Antibody Fv design against a bacterial TPM domain-containing protein

The target is a bacterial TPM domain-containing protein, with the sequence: MRWYKNIYLGDNARKKKSAIIAKAEAHRFQHDIYFIVLSSTEGNLLEMMSAVQLLQPHYRQPYVWEKLFVVGIAKGYDEAVMTMAAVITDTYNATGAFDVAEYLGIRVDA

The starting Fv, with its heavy (H:) and light (L:) chains each numbered sequentially, is: VH: QVQLVQSGPEVKKPGTSMKISCKASGFTFDDSSIQWVRQARGQRLEWIGWINVENGKTNYAQKFQERVTITRDMSTSTAYMELSSLRSEDTAVYYCAASTDDYSLGDYWGQGTLVTVSS VL: DIQMTQSPSSLSASVGDRVTITCRASQSVNFLLNWYQQKPGRAPKLLIYAADLLESGVPSRFSGSGSGTDFTLTISSLQPEDFATYYCQQVYSGRRTFGQGTKLEIK

In silico complex, binder last:
């Protein structure tokens, strides 16, 4: 799992950033934590994934885990929606388009 | 030194209420959830419910939904569980447990509180 | 509420034996199933979470498997300290439920 250097943080996640990252990397349960993840799928660049979804055996496989690129962290569903919207809004305001990976200077590859 | 200290044993008559306290120390109470479990002699574990300490949100097992109230006081790092309309089958040891998630019971347990309901 | 049924309800085994305990849910709980060990007069101890993830400090002889409705706890080589009652718990529903327990006795 890879983390954007200038990661978007919801207000409720901000003080807990290091703990949230450590628990995700250790495959621990976390309540009400959401990640804004860049998809490698063409045409769909952002996904909102809960910490519990990432505990699914599929996502814990190394070749899947290493491709996950997190650009945002939020605590609570509503904060996650707002965090995702902030990424999209910044991308559009800066570029006139919705290519989040290009805007953030991120290479999402296999 | 993580500790959860529960209030002492209680003997209650049927139809009354009981309220158990669970005082936390040695960890960040605000970032935890407190779960309540009971066990009657020779019986299975029963999950009663939980509280998210930060936001006060609760969830209760269906069996207890109409009779249980779980609360917390963040200023004293204390959680409470109140069970009303007590019956003899409510005789059990009641435990609080703290974790940093809402899915496991965690490693931090109170010592247990024996509640005996008899006429 | 989701019912959790364990099998067997009790068993006896010798030190060194491989022990298997099963847990069945009345409906799918996906992978959200925990295993606990409880010794008499003590609080439960988490062994396995999310079906197959080993809790820190738990011996590697313990393992979990399964998904959906059918789950298994395995002890590969039984030790004397493994005498206990074992519980599964689904954490898929906001209203958690325990299985009835499996009492493991050492011969």
């Amino acid at each position: 799992m890879r983390w954007y250097k200038n990661i978007y943080l919801g207000d409720n996640a901000r003080k807990k950033k290091s703990a949230i990252i450590a628990k995700a990397e250790a495959h621990r349960f976390q309540h009400d934590i959401y990640f804004i993840v860049l998809s490698s799928t063409e045409g769909n660049l952002l996904e909102m994934m809960s910490a519990v979804q990432l505990l699914q055996p599929h996502y814990r496989q190394p070749y899947v885990w290493e491709k996950l690129f997190v650009v945002g962290i939020a605590k609570g569903y509503d904060e996650a929606v707002m965090t995702m919207a902030a990424v999209i809004t910044d991308t559009y305001n800066a570029t006139g388009a919705f290519d989040v990976a290009e805007y953030l200077g991120i290479r999402v590859d296999a | 030194q993580v500790q959860l200290v529960q209030s002492g044993p209680e003997v209650k008559k049927p139809g009354t209420s009981m309220k158990i306290s669970c005082k936390a120390s040695g960890f960040t109470f605000d970032d935890s959830s407190i779960q309540w479990v009971r066990q009657a002699r020779g019986q299975r574990l029963e999950w009663i419910g939980w509280i998210n300490v930060e936001n006060g949100k609760t969830n209760y097992a269906q069996k207890f939904q109409e009779r249980v109230t779980i609360t917390r006081d963040m200023s004293t790092s204390t959680a409470y569980m109140e069970l009303s309309s007590l019956r003899s089958e409510d005789t059990a040891v009641y435990y609080c447990a703290a974790s940093t998630d809402d899915y496991s019971l965690g490693d931090y347990w109170g010592q247990g509180t024996l509640v005996t309901v008899s006429s | 509420d989701i019912q959790m049924t364990q099998s067997p309800s009790s068993l006896s085994a010798s030190v060194g034996d491989r022990v298997t305990i099963t847990c069945r849910a009345s409906q799918s709980v996906n992978f959200l199933l925990n295993w606990y060990q409880q010794k008499p007069g003590r609080a439960p101890k988490l062994l396995i979470y999310a079906a197959d993830l080993l809790e820190s400090g738990v011996p590697s002889r313990f393992s979990g498997s399964g998904s959906g409705t059918d789950f298994t706890l395995t002890i590969s080589s039984l030790q004397p300290e493994d005498f206990a009652t074992y519980y599964c718990q689904q954490v898929y529903s906001g209203r958690r439920t325990f299985g009835q327990g499996t009492k493991l006795e050492i011969k």

Every structure and every effect on binding described here comes from computer prediction, and none is measured.

Trial 1. We begin in CDR-H3 with H:Y103P/S104Y. H:Y103 lies against F29 and V52 of the target, whose residues carry no prefix, while H:S104 has no lasting contact. The variant ranks far worse, and we keep the starting design as our template. The model cannot place this Fv reliably, so there are no new contacts to read. Perhaps the loop, as it stands, cannot make up for the ring lost from H:103.

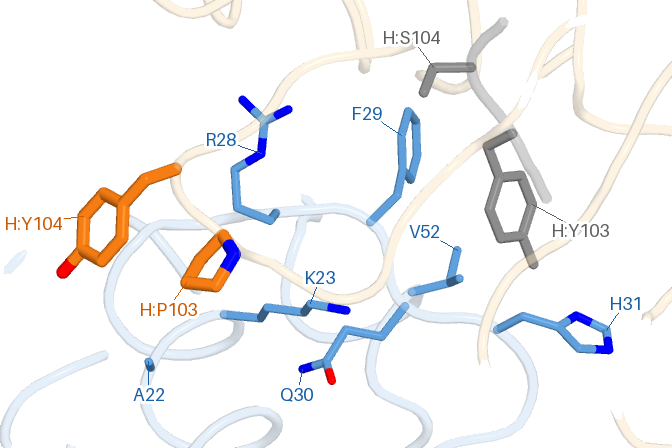
H:Y103P/S104Y is overlaid on the starting pose near target R28, F29, H31 and V52, with old side chains in gray, new ones in orange and target residues in blue. Dashes in these pictures mark polar contacts in a single prediction; only those that persist from model to model count as bonds in the text.

Trial 2. Next comes H:D102G/S104Y. H:D102 rests against target H31 and hydrogen-bonds to it, and H:S104 again has no regular partner. The modelled interface improves, making this the new template. H:G102 only grazes H31, but H:Y104 now covers F29 and V52. H:Y103 moves over to H31, and L:L32 loses V52. An aromatic ring suits that hydrophobic patch, and the flexible glycine may help it get there, though we cannot separate the two effects.

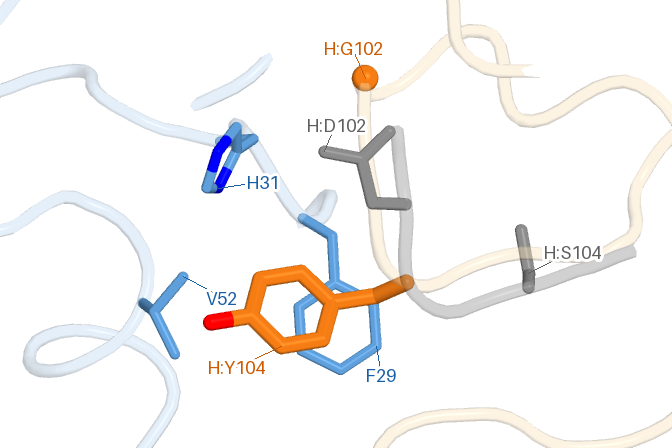
H:D102G/S104Y is shown with target F29, H31 and V52, the earlier binder superimposed on the new pose.

Trial 3. Now consider H:Y103P/D107E. In the template, H:Y103 leans on target H31, and H:D107 just brushes R28. The pair is computed to be strongly unfavorable, and we drop it. No trustworthy pose emerges, so contacts cannot tell us whether either mutation, or only their combination in this loop, is responsible.

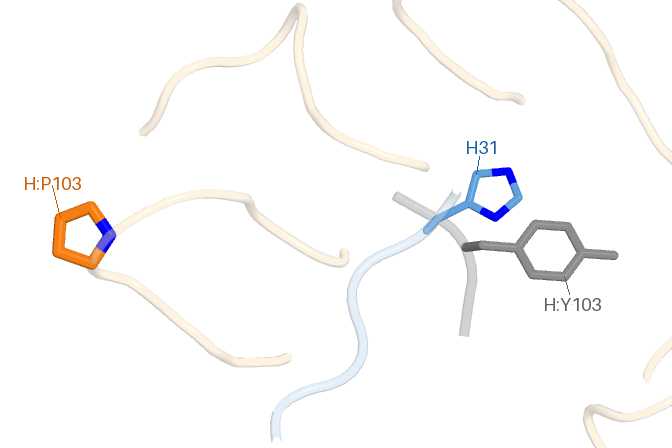
H:Y103P appears beside target H31, with the variant overlaid on the template's pose.

Trial 4. H:Y103F/Y104L changes both tyrosines, the first lying against target H31 and the second against F29 and V52. This ranks much worse, so the template stays. The predicted placement is uncertain. Both hydroxyls are gone, and leucine lacks the broad, flat face of tyrosine, so greasiness alone may not be enough at H:104.

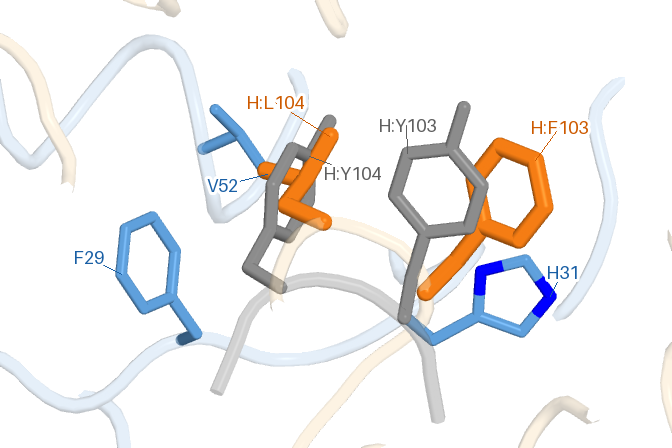
H:Y103F/Y104L is shown with target F29, H31 and V52.

Trial 5. We turn to H:Y103P/L105I, where the tyrosine touches target H31 and the leucine touches F29. The combination is predicted to be beneficial and becomes the template. H:P103 and H:I105 keep those same partners, and the gains appear nearby: the backbone of H:T100 hydrogen-bonds to K23, and H:D101 forms salt bridges with K23 and R28. Proline and the β-branched isoleucine both restrict the backbone, which may hold the loop toward these basic residues. The same proline features in trials 1 and 3, so its effect evidently depends on its neighbors.

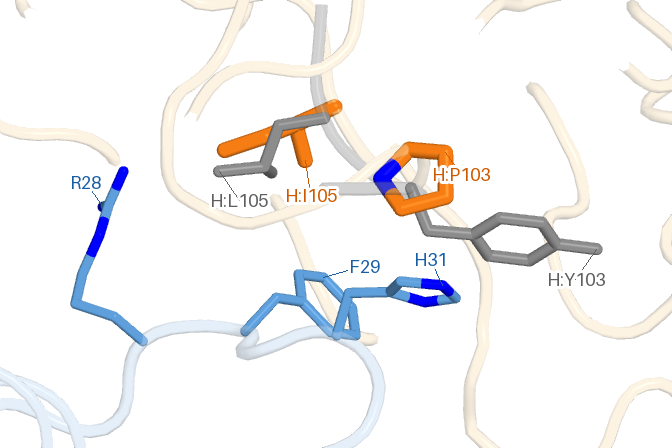
H:Y103P/L105I is drawn alongside target R28, F29 and H31.

Trial 6. Further along the loop is H:G106L/D107E. H:G106 makes no consistent contact, and H:D107 by now has a salt bridge to target R28. The variant ranks better, and we carry both mutations forward. H:E107 keeps the salt bridge, while H:L106 stays clear of the target, so the contacts do not explain the gain. Glutamate's extra reach or a less flexible loop might contribute.

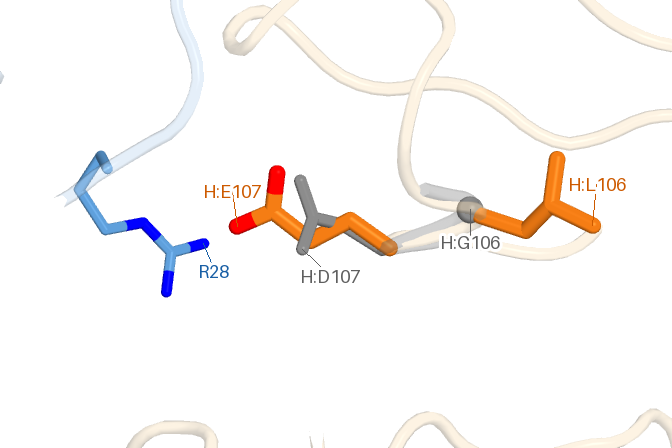
H:G106L/D107E is shown with target R28.

Trial 7. H:Y104D/L:F31V involves both chains. H:Y104 contacts target F29, H31 and V52 and hydrogen-bonds to H31, while L:F31, in CDR-L1, spreads across V52, L55, Q56 and P57. The modelled interface deteriorates sharply, and the template is unchanged. H:D104 retains only F29, and L:V31 only Q56. L:A50 picks up L55, but L:Y49 loses its hydrogen bond to R28. The likely cost is that the smaller side chains leave hydrophobic surface uncovered, and one of them puts a charge beside it.

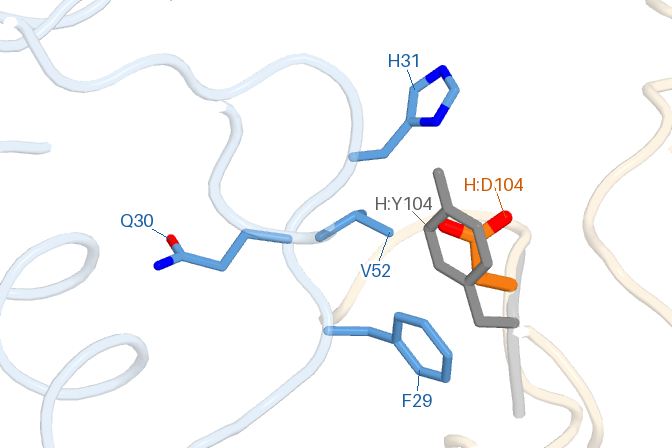
H:Y104D is shown among target F29, Q30, H31 and V52.

Trial 8. In H:E54D/P103T, we replace a CDR-H2 glutamate that pairs with target K75 and the proline that sits against H31. The result ranks worse and is set aside. H:D54 preserves the salt bridge, but H:T103 has no stable contact. H:Y104 loses its hydrogen bond to H31, although H:N52 gains one. This suggests a looser fit of CDR-H3 around the histidine, without ruling out a cost from the shorter acid.

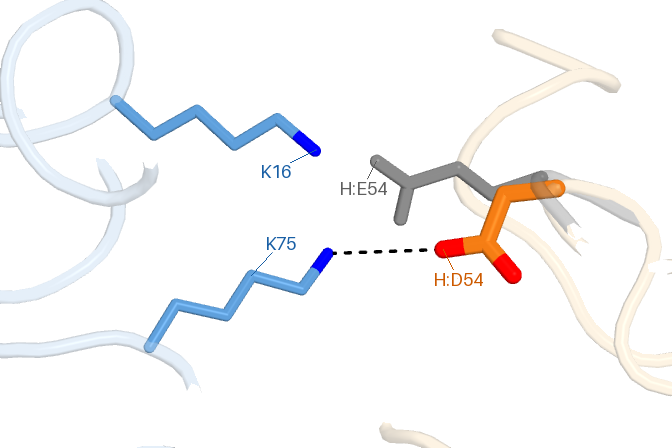
H:E54D is drawn with target K16 and K75.

Trial 9. Over in CDR-L3, L:Y92S/G94S alters residues with no persistent target contact. The pair is predicted to be neutral, and we stay with the template. Neither serine engages the target, probably because this part of the loop lies outside the interface.

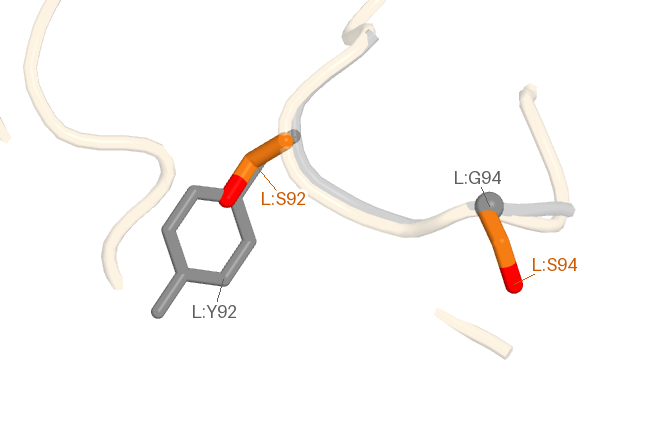
L:Y92S/G94S is shown with no target residue close enough to draw.

Trial 10. Back in CDR-H3, we try H:Y104M/I105Y. H:Y104 spans target F29, H31 and V52, with its hydrogen bond to H31, and H:I105 adjoins F29. The change is computed to be highly unfavorable and is not kept. H:M104 holds only F29, while H:Y105 touches R28 and F29 and hydrogen-bonds to R28. H:D101 gains a backbone hydrogen bond with H31 but stops packing against R28 and F29, and L:Y49 loses its hydrogen bond to R28. It seems that a ring at H:105 displaces existing partners without replacing the one removed from H:104.

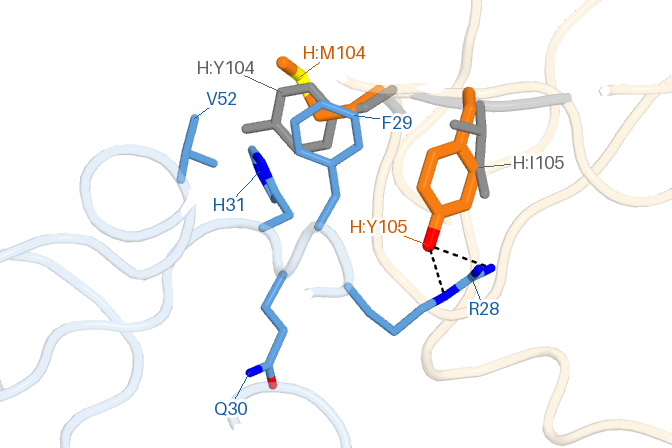
H:Y104M/I105Y is shown with target R28, F29, H31 and V52.

Trial 11. Now we look at L:L32I/Y49A. L:L32 touches target F29. L:Y49, a framework residue, lies along R28 and F29 and hydrogen-bonds to R28 and the H27 backbone. The modelled interface deteriorates, so we retain the template. L:I32 still meets F29, but L:A49 hardly reaches it, and both H:E107 and L:E55 lose their salt bridges to R28. Plausibly, the tyrosine holds that arginine where the acids can reach it.

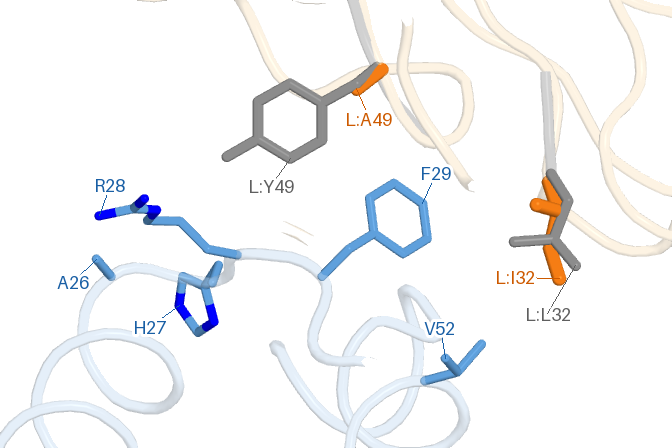
L:L32I/Y49A appears with target H27, R28, F29 and V52.

Trial 12. L:L32F/A50R enlarges two side chains that both border target F29. It ranks far below the template and is discarded. The model finds no convincing arrangement. Crowding around F29 is a reasonable guess, and the arginine also brings positive charge toward an already basic surface.

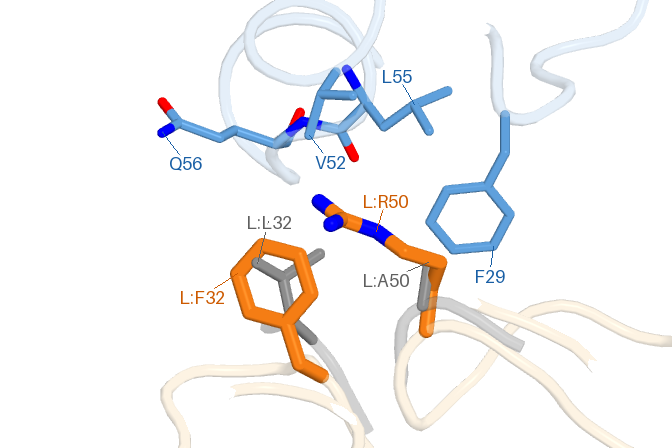
L:L32F/A50R is drawn near target F29, V52, L55 and Q56.

Trial 13. Next is H:D101M/P103S. H:D101 forms salt bridges with target K23 and R28 and nestles against R28 and F29, while H:P103 contacts H31. These mutations are predicted to be strongly deleterious, and the template stands. The pose is too uncertain to interpret. Methionine cannot pair with the basic residues, and serine frees the backbone, so either could be costly.

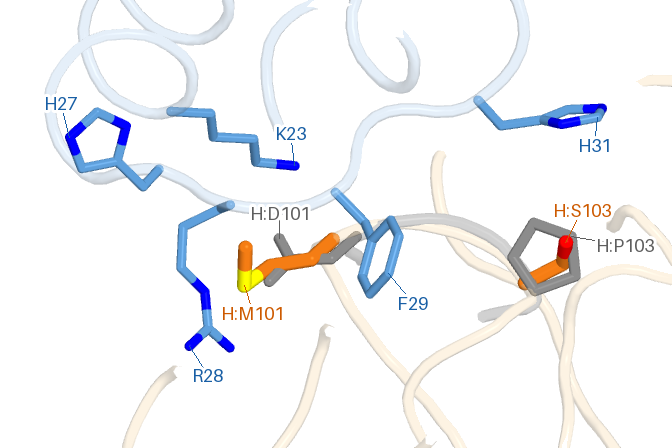
H:D101M/P103S is superimposed on the template's pose near target K23, R28, F29 and H31.

Trial 14. With H:E54D/D101K, we change the partner of target K75 and, again, the partner of K23 and R28. The variant ranks much worse, and we leave it behind. It has no dependable pose. Since H:D54 can reach K75 in trial 8, the likelier problem is repulsion between the new lysine and K23 and R28.

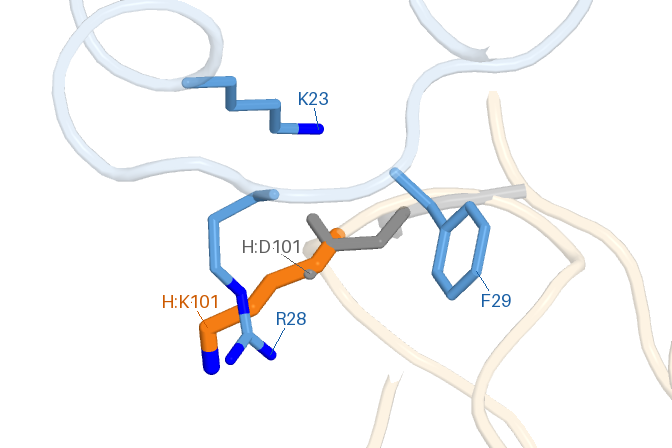
H:D101K is overlaid on the template's pose beside target K23, R28 and F29.

Trial 15. H:D31V/E107Q replaces the CDR-H1 aspartate that pairs with target K16 and the CDR-H3 glutamate that pairs with R28. This is computed to be very unfavorable, so neither mutation is adopted. The model is unsure where the Fv sits. Glutamine keeps nearly the shape of glutamate, but both charges vanish, which suggests that attraction to the target's basic residues matters at one or both sites.

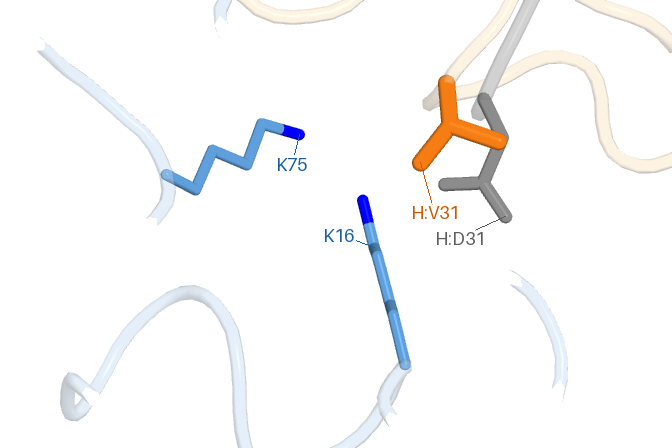
H:D31V is shown near target K16 and K75, with the variant placed on the template's pose.

Trial 16. We come to H:I105G/L:E55V. H:I105 lies against target F29, and L:E55, in CDR-L2, has a salt bridge to R28. The modelled interface deteriorates greatly, and we keep the template. Neither new residue holds a contact, and the pose shifts. The hydrogen bonds from H:Y104 to H31 and from L:Y49 to R28 also disappear. Removing support from both F29 and R28 probably unsettles the surrounding interface.

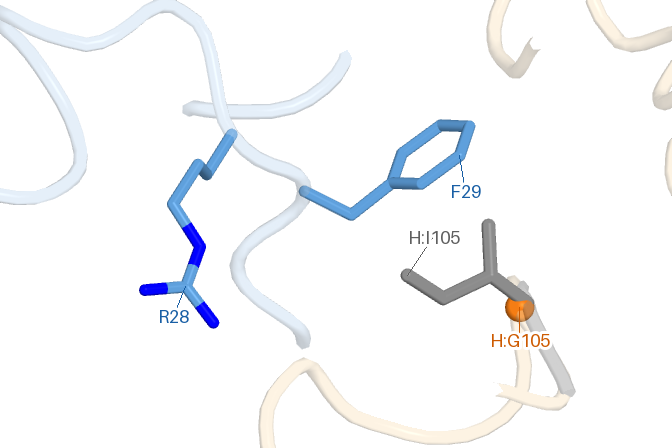
H:I105G is drawn with target R28 and F29.

Trial 17. In H:E54Q/L:F31E, the glutamate being replaced pairs with target K75, and the phenylalanine covers V52, L55, Q56 and P57. The pair is predicted to be severely deleterious, leaving the template in place. No reliable complex is predicted. Glutamine cannot form the salt bridge, and a carboxylate is a poor match for a largely nonpolar patch, though we cannot apportion the loss.

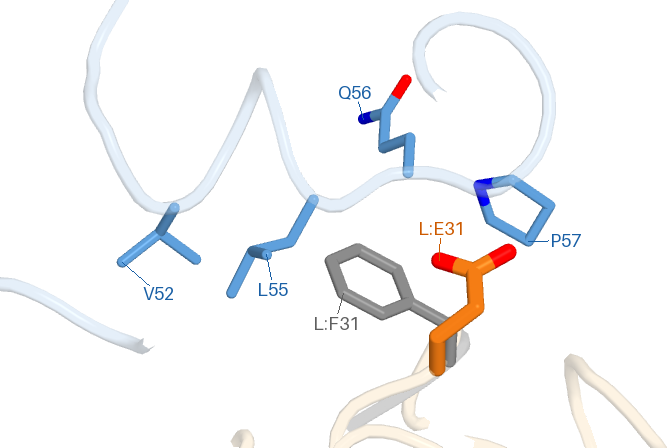
L:F31E is superimposed on the template's pose near target V52, L55, Q56 and P57.

The best design overall is the template from trial 6, which carries H:D102G/Y103P/S104Y/L105I/G106L/D107E, all in CDR-H3. It ranks far better than the start, and its interface is predicted with confidence. Its sequence is: VH: QVQLVQSGPEVKKPGTSMKISCKASGFTFDDSSIQWVRQARGQRLEWIGWINVENGKTNYAQKFQERVTITRDMSTSTAYMELSSLRSEDTAVYYCAASTDGPYILEYWGQGTLVTVSS VL: DIQMTQSPSSLSASVGDRVTITCRASQSVNFLLNWYQQKPGRAPKLLIYAADLLESGVPSRFSGSGSGTDFTLTISSLQPEDFATYYCQQVYSGRRTFGQGTKLEIK

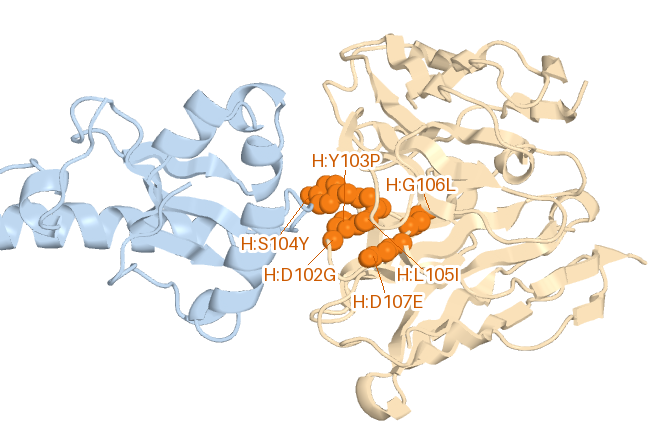
The whole final complex shows the target in pale blue and the Fv in pale orange, with side chains that differ from the start as orange spheres.

So what does this target want? The predictions favor a close hydrophobic fit around F29, ringed by acids. Because the mutations come in pairs, the preferences at single positions are inferences.

At the center, they favor tyrosine at H:104, spanning target F29, H31 and V52, with compact nonpolar residues at H:105, L:32 and L:50 around F29. L:F31 supplies an aromatic cover for V52, L55, Q56 and P57, and L:Y49 supplies both a ring and hydrogen bonding at H27 and R28. H:P103, which joins H:W50 against H31, is favored in the company of H:G102 and H:I105.

Around that center, they favor negative charge: H:D101 for target K23 and R28, H:E107 and L:E55 for R28, H:D31 for K16, and H:E54 for K75. L:D52 and L:L53 meet R60 in the model but remain untested, while L:92 and L:94 appear tolerant of change. The things to avoid, by these predictions, are neutralizing or reversing the acids, replacing the rings at H:104, L:31 and L:49 with smaller or charged side chains, and crowding F29 with added bulk.